Student: Which surface of the target, signal peptidase I from Enterococcus florum, does this minibinder cover?

The target sequence: MIYLCTFMLLGIGLHIYQVIYPEFMVDGDSMYPTFINEEQIKVKAHHQPKRWDVVVFQPPEESEETTYLKRIIGVPGDHIRYKDDQLYLNNIAVDDPFSENTDNFDIRRLLGIKKIPEGYYFVLGDNRGISKDSRLFGLVPEDNIIGIVAEGKDSYEENTGSD

The starting binder: MKKPPRPKSYAPSSLPPELTLVLIAFTFILILAEAGVPPDSPLFIGAVIIHLALFIRYLRKKARQEELRKEHREKDEEWYRQ

Modelled complex:
């Protein structure tokens, strides 16, 4: 009896851990070359994604019970436009280290908004030419974000600690 | 034109949370049996039904993941053949 109860409590503890730190499998090529199809990723729940974070979220439109993996480009308060493969945040040119060939757009024309409202994020896939992202389905509500990818991107995380 | 490298071979996925739930439900049935709960009691029957429902949910999710994996493998093979 005691042994079975202990085993069950350990199982419950493991299940709680798995819910807090879910693992996901990358589905598609929209984040190529940063993530490849079928790559296993570990995700941490977060309430405040930062710009450049990679997030797992449910798309705003209901189609299937699917999740997407995309990079945060715009956070609340941002005005975003791309012109000639150059990112402009609030009319200031900013290097986008993940851009390879991003078509021109402006969220004012695309979404009819001047700035991203509180509780919403603008996302792009790293594979800009094939990604179906905020350019097609609009802003991502914070409540739709399941988590932030914790590791497996590149060595930038080690360097950000030194800056 | 440069083809990207083939995806790395990776280990099987870790223990999914759906399977952990099936394990918990199975252990609960074992606890009821050791406590002397009769197999025809509503509690025991309910625990078995819940365990079966969780197992079916796990199987459906696993089958969906296998379907997605097959679809993506076919796309990758077509991509690398060019």
């Amino acid at each position: 009896m005691i042994y079975l109860c202990t085993f069950m409590l350990l199982g419950i503890g493991l299940h709680i851990y798995q819910v807090i730190y879910p693992e996901f499998m990358v589905d598609g090529d929209s984040m190529y070359p940063t993530f490849i199809n079928e790559e296993q990723i570990k995700v941490k729940a977060h309430h405040q994604p930062k710009r450049w974070d990679v997030v797992v979220f449910q798309p705003p439109e209901e189609s299937e019970e699917t999740t997407y993996l995309k990079r945060i480009i715009g956070v609340p308060g941002d005005h975003i436009r791309y012109k000639d493969d150059q990112l402009y945040l609030n009319n200031i040119a900013v290097d986008d280290p993940f851009s390879e060939n991003t078509d021109n757009f402006d969220i004012r024309r695309l979404l009819g908004i001047k700035k991203i409202p509180e509780g919403y994020y603008f996302v792009l896939g790293d594979n800009r030419g094939i990604s179906k992202d905020s350019r097609l389905f609009g802003l991502v509500p914070e409540d739709n974000i399941i988590g932030i990818v914790a590791e497996g991107k590149d060595s930038y995380e080690e360097n950000t600690g030194s800056d | 034109m440069k083809k990207p490298p083939r995806p790395k071979s990776y280990a099987p996925s870790s223990l999914p949370p759906e399977l952990t739930l099936v394990l918990i439900a199975f252990t609960f049935i074992l606890i009821l049996a050791e406590a002397g709960v009769p197999p025809d009691s509503p509690l025991f029957i309910g625990a078995v039904i819940i365990h079966l429902a969780l197992f079916i949910r796990y199987l459906r999710k696993k089958a969906r993941q296998e379907e997605l994996r097959k679809e993506h493998r076919e796309k990758d093979e077509e991509w690398y053949r060019q």

Tutor: Mainly the target's largely hydrophobic N-terminal helix, from Met1 to Gln18, which lies against the binder's first helix. The binder's N-terminal loop and second helix reach a more polar area that includes the target's Glu23 and Asp27. All structures and binding outcomes here are predictions, not measurements.

Student: Would you expect phenylalanine in place of Leu21, in the first helix, to help the binder engage?

Tutor: No, it should hinder engagement. Leucine rests against the target's His15, whereas the mutant has no reliable pose. The ring may be too bulky there.

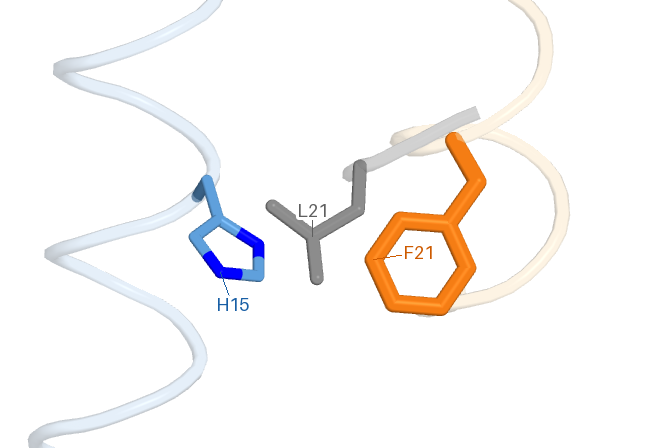
Phenylalanine replaces Leu21 near the target's His15, with the old side chain gray, the new one orange and the target's residues blue. In every panel, a dashed line is a polar contact in that particular model; the description keeps to bonds found in a majority of the models.

Student: Consider tyrosine in place of Lys8, in the N-terminal loop. Does it raise, lower or preserve binding?

Tutor: It raises predicted binding greatly. Lysine only grazes the target's Ile36, while tyrosine lies against the target's Tyr68 and Lys132. The pose shifts, and the binder's Arg6 gains a backbone hydrogen bond with the target's Ser30. The broad ring probably anchors the loop. This mutant becomes the parent sequence.

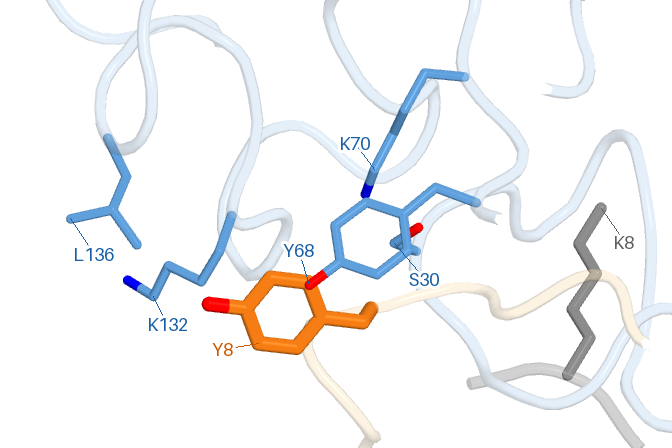
Tyrosine replaces Lys8 near the target's Tyr68 and Lys132, with the old binder laid onto the new pose.

Student: Is alanine in place of Leu68, in the second helix, an upgrade over the parent sequence?

Tutor: No, it's a predicted downgrade. Both side chains touch the target's Glu65, but the pose moves and the binder's Arg6 loses its hold on the target's Gly28 and Ser30. Leucine's bulk may help keep the binder seated.

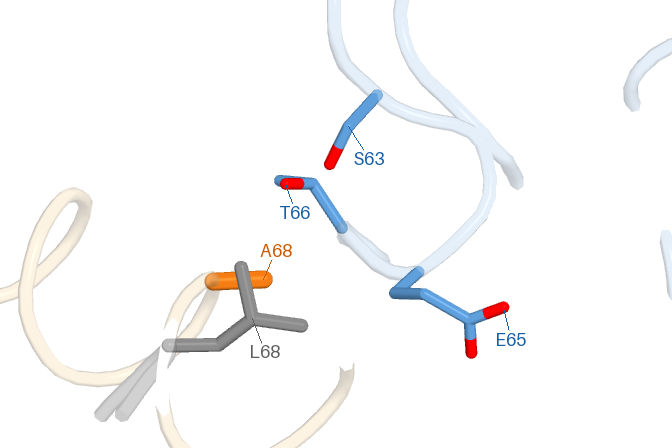
Alanine replaces Leu68 near the target's Glu65 and Thr66.

Student: Is isoleucine in place of Leu15, just before the first helix, likely to gain or lose affinity?

Tutor: Likely to lose it. Leucine's contact with the target's Glu23 gives way to a backbone hydrogen bond to the target's Gln18, and the binder's Arg6 loses its bond to the target's Ser30. Branching nearer the backbone may bend the loop unfavorably.

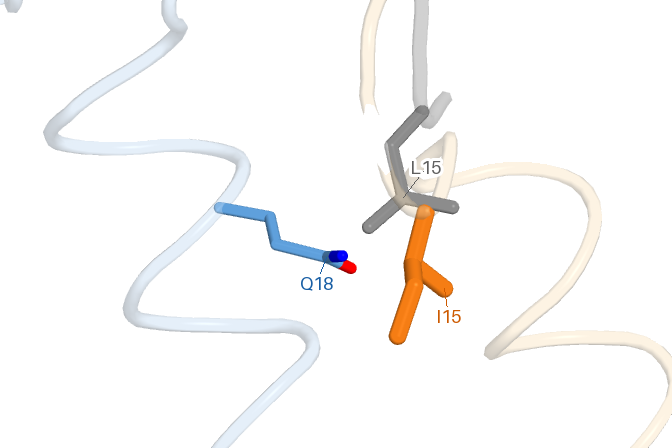
Isoleucine replaces Leu15 near the target's Gln18, with the old binder laid onto the new pose.

Student: Should leucine in place of Tyr10, in the binder's strand, together with lysine in place of Arg69, in the second helix, help engagement?

Tutor: No, they should hinder it. Tyrosine pairs its backbone with the target's Asp27 and touches the target's Tyr68; leucine ends up by the target's Ile41 instead. Position 69 makes only glancing contact either way. The strand appears displaced, though neither swap can be blamed alone.

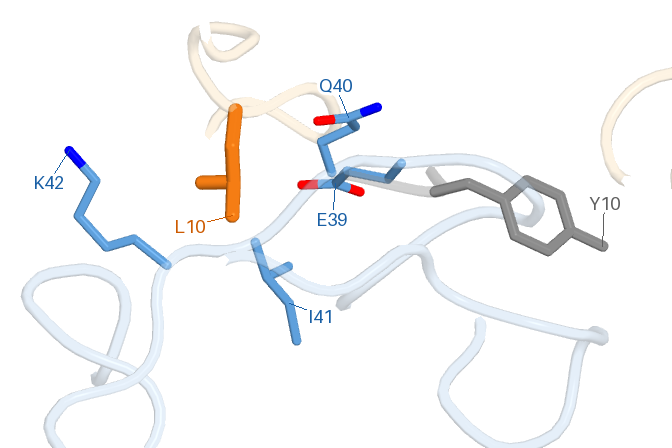
Leucine replaces Tyr10 near the target's Ile41, with the old binder laid onto the new pose.

Student: Consider arginine in place of Pro16, at the start of the first helix. What happens to binding?

Tutor: It is predicted to rise. Proline just brushes the target's Gln18, while arginine forms a salt bridge with the target's Glu23. The binder's Ser13 and Ser14 also settle against the target's Phe24 and Glu23. The cause could be the charge or simply relief from proline's rigidity. This is the new parent sequence.

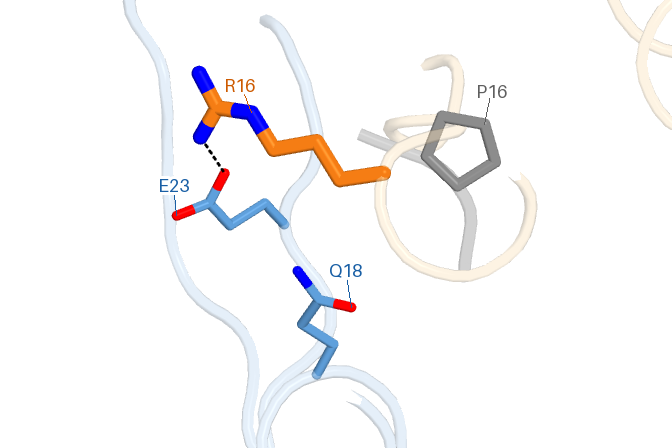
Arginine replaces Pro16 near the target's Gln18 and Glu23.

Student: Is glutamate in place of Thr27, midway along the first helix, an upgrade?

Tutor: No, it's a predicted sideways move, so threonine stays. Glutamate keeps contact with the target's Phe7 and Met8 but not Leu4. Its methylenes may do the packing while the charge points away.

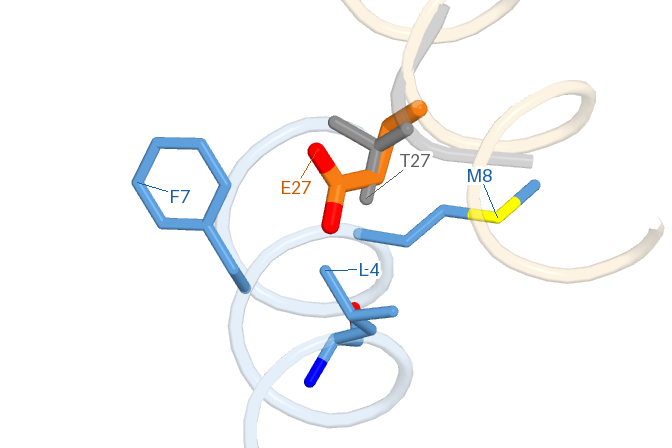
Glutamate replaces Thr27 near the target's Leu4, Phe7 and Met8.

Student: Assess tyrosine in place of Pro12, in the strand, together with arginine in place of Glu66, in the second helix.

Tutor: The mutant is likely to gain affinity, and both swaps join the parent sequence. Tyrosine keeps the backbone hydrogen bond with the target's Met25, while its side-chain contact moves from that residue to the target's Asp27. Position 66 has no lasting contact before or after. Tyrosine generally suits a strand better than proline, but the credit can't be divided between the swaps.

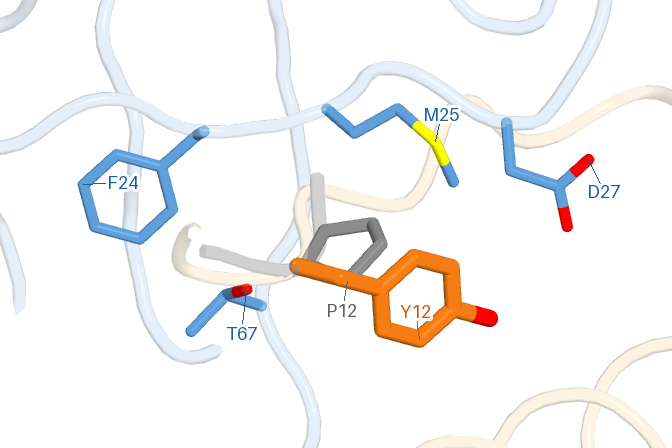
Tyrosine replaces Pro12 near the target's Met25 and Asp27.

Student: Would you expect tyrosine in place of Thr20, in the first helix, to help?

Tutor: No, it should hinder engagement. Both touch the target's Leu14 and His15, but tyrosine merely leans on the target's Gln18, where threonine makes a hydrogen bond. A small polar side chain seems to fit better.

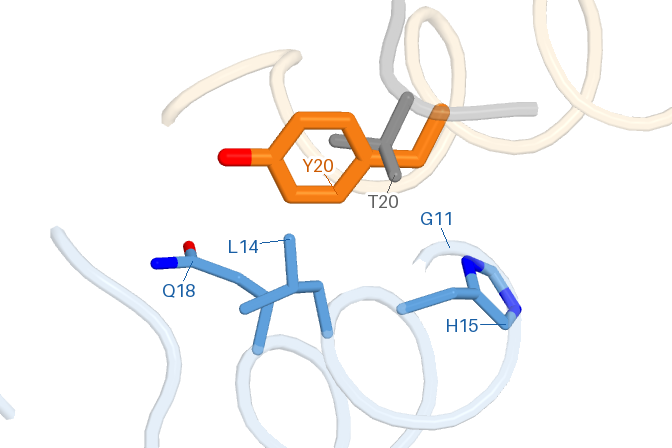
Tyrosine replaces Thr20 near the target's Leu14, His15 and Gln18.

Student: Does threonine in place of Lys75, in the second helix, raise, lower or preserve binding?

Tutor: It is predicted to preserve it, and lysine stays. Threonine gives up a salt bridge with the target's Glu62 and a hydrogen bond to the target's Tyr68. Perhaps water competes so well for these partners that the bonds add little.

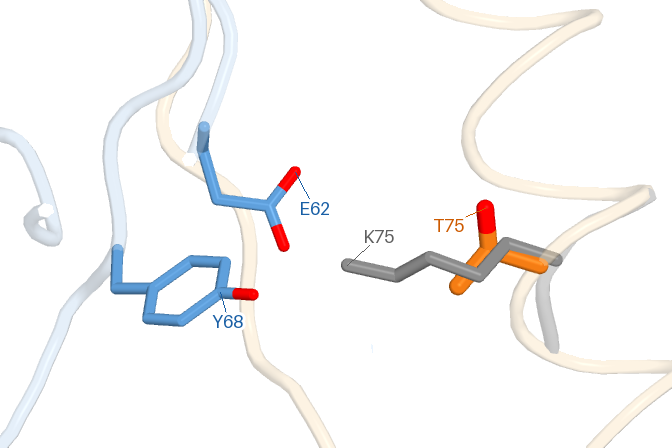
Threonine replaces Lys75 near the target's Glu62 and Tyr68.

Student: Is phenylalanine in place of the loop's Tyr8 an upgrade?

Tutor: No, the prediction is about level, so tyrosine remains. Phenylalanine meets the same target residues, Tyr68 and Lys132, suggesting that the ring matters more than the hydroxyl.

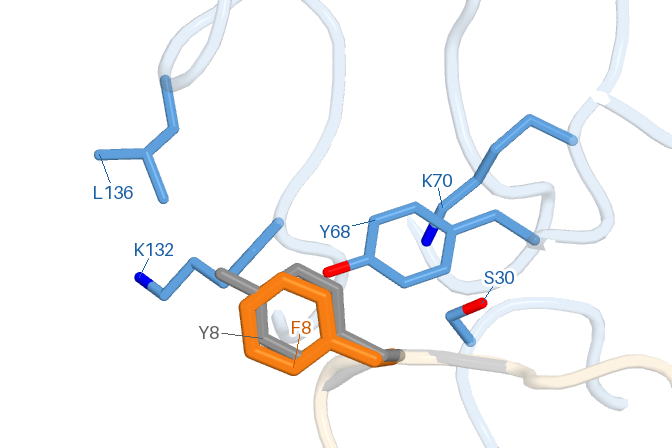
Phenylalanine replaces Tyr8 near the target's Tyr68 and Lys132.

Student: Assess glutamine in place of Arg16 with histidine in place of Leu21, both in the first helix.

Tutor: That mutant is likely to lose affinity. The salt bridge with the target's Glu23 becomes a hydrogen bond, and histidine, like leucine, touches the target's His15. A polar ring may suit that spot poorly, but either swap could be responsible.

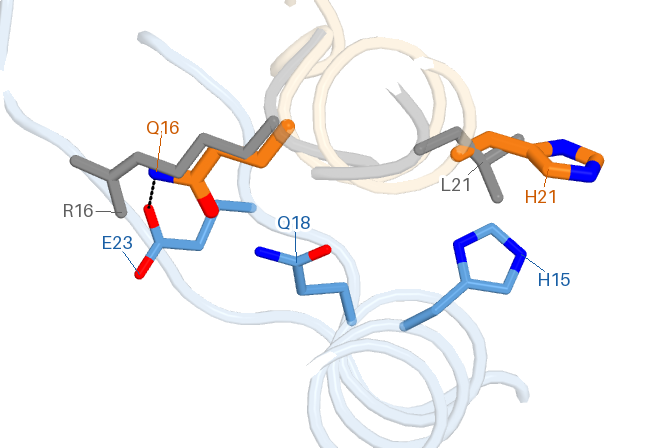
Glutamine replaces Arg16 and histidine replaces Leu21 near the target's His15, Gln18 and Glu23.

Student: Would you expect leucine in place of Tyr10, on its own, to help?

Tutor: No, it should weaken engagement. Leucine keeps the backbone pairing with the target's Asp27 and contact with the target's Tyr68, but misses the target's Thr66. The binder's Pro7 and Ser9 also lose hydrogen bonds to the target's Lys70, Ser30 and Met31. Tyrosine probably steadies this whole stretch.

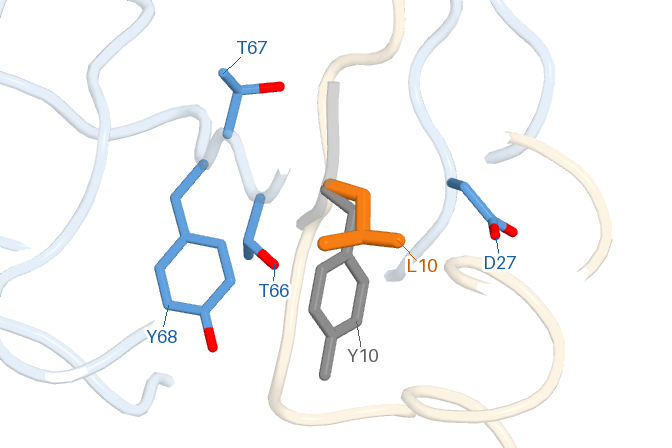
Leucine replaces Tyr10 near the target's Asp27, Thr66 and Tyr68.

Student: Consider isoleucine in place of Arg16. Which way does binding go?

Tutor: It is predicted to hold, and arginine stays. Isoleucine loses the salt bridge with the target's Glu23 and only skims the target's Gln18. The charge therefore looks dispensable, and the earlier gain may owe more to removing proline.

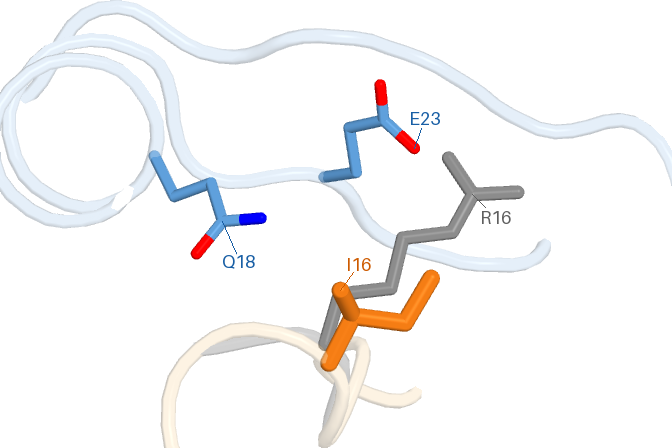
Isoleucine replaces Arg16 near the target's Gln18 and Glu23.

Student: Is serine in place of Thr27 an upgrade?

Tutor: No, it's a sideways move in the predictions, and threonine is kept. Serine still touches the target's Met8 but no longer Phe7. Taken with glutamate, this suggests a tolerant position.

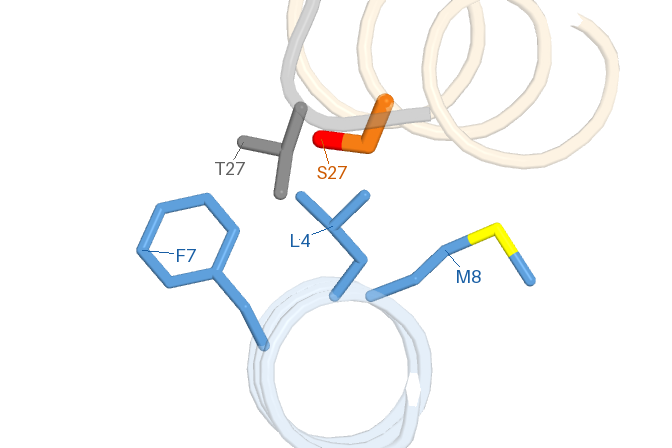
Serine replaces Thr27 near the target's Phe7 and Met8.

Student: Which design comes out best?

Tutor: The one carrying Tyr8, Tyr12, Arg16 and Arg66. It is predicted to bind far better than the starting binder, with a confidently modelled interface.

Its sequence: MKKPPRPYSYAYSSLRPELTLVLIAFTFILILAEAGVPPDSPLFIGAVIIHLALFIRYLRKKARQRELRKEHREKDEEWYRQ

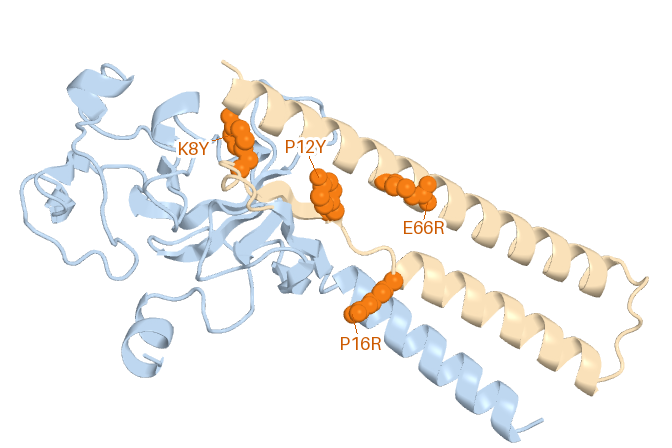
The final complex, with the target pale blue, the binder pale orange and the side chains that differ from the start as orange spheres.

Student: So what does this target want from a binder?

Tutor: The predictions favor a loop and strand running along the target's Glu23 to Asp27 and Thr67 to Lys70, held by backbone hydrogen bonds. On the binder, that goes with an aromatic ring at position 8, tyrosine at 10, leucine at 15 and something other than proline at 16. Tyr12 and Arg66 are supported only as a pair.

Against the target's N-terminal helix, they favor small, hydrogen-bonding Thr20 and aliphatic Leu21. The binder's Ile24, Phe28, Leu30 and Ile31 supply further hydrophobic contact, though no mutant tests them. Leu68 is worth keeping, while position 27 and the salt bridges from 16 and 75 look negotiable. The predictions argue against large rings at 20 or 21, leucine at 10, isoleucine at 15 and alanine at 68.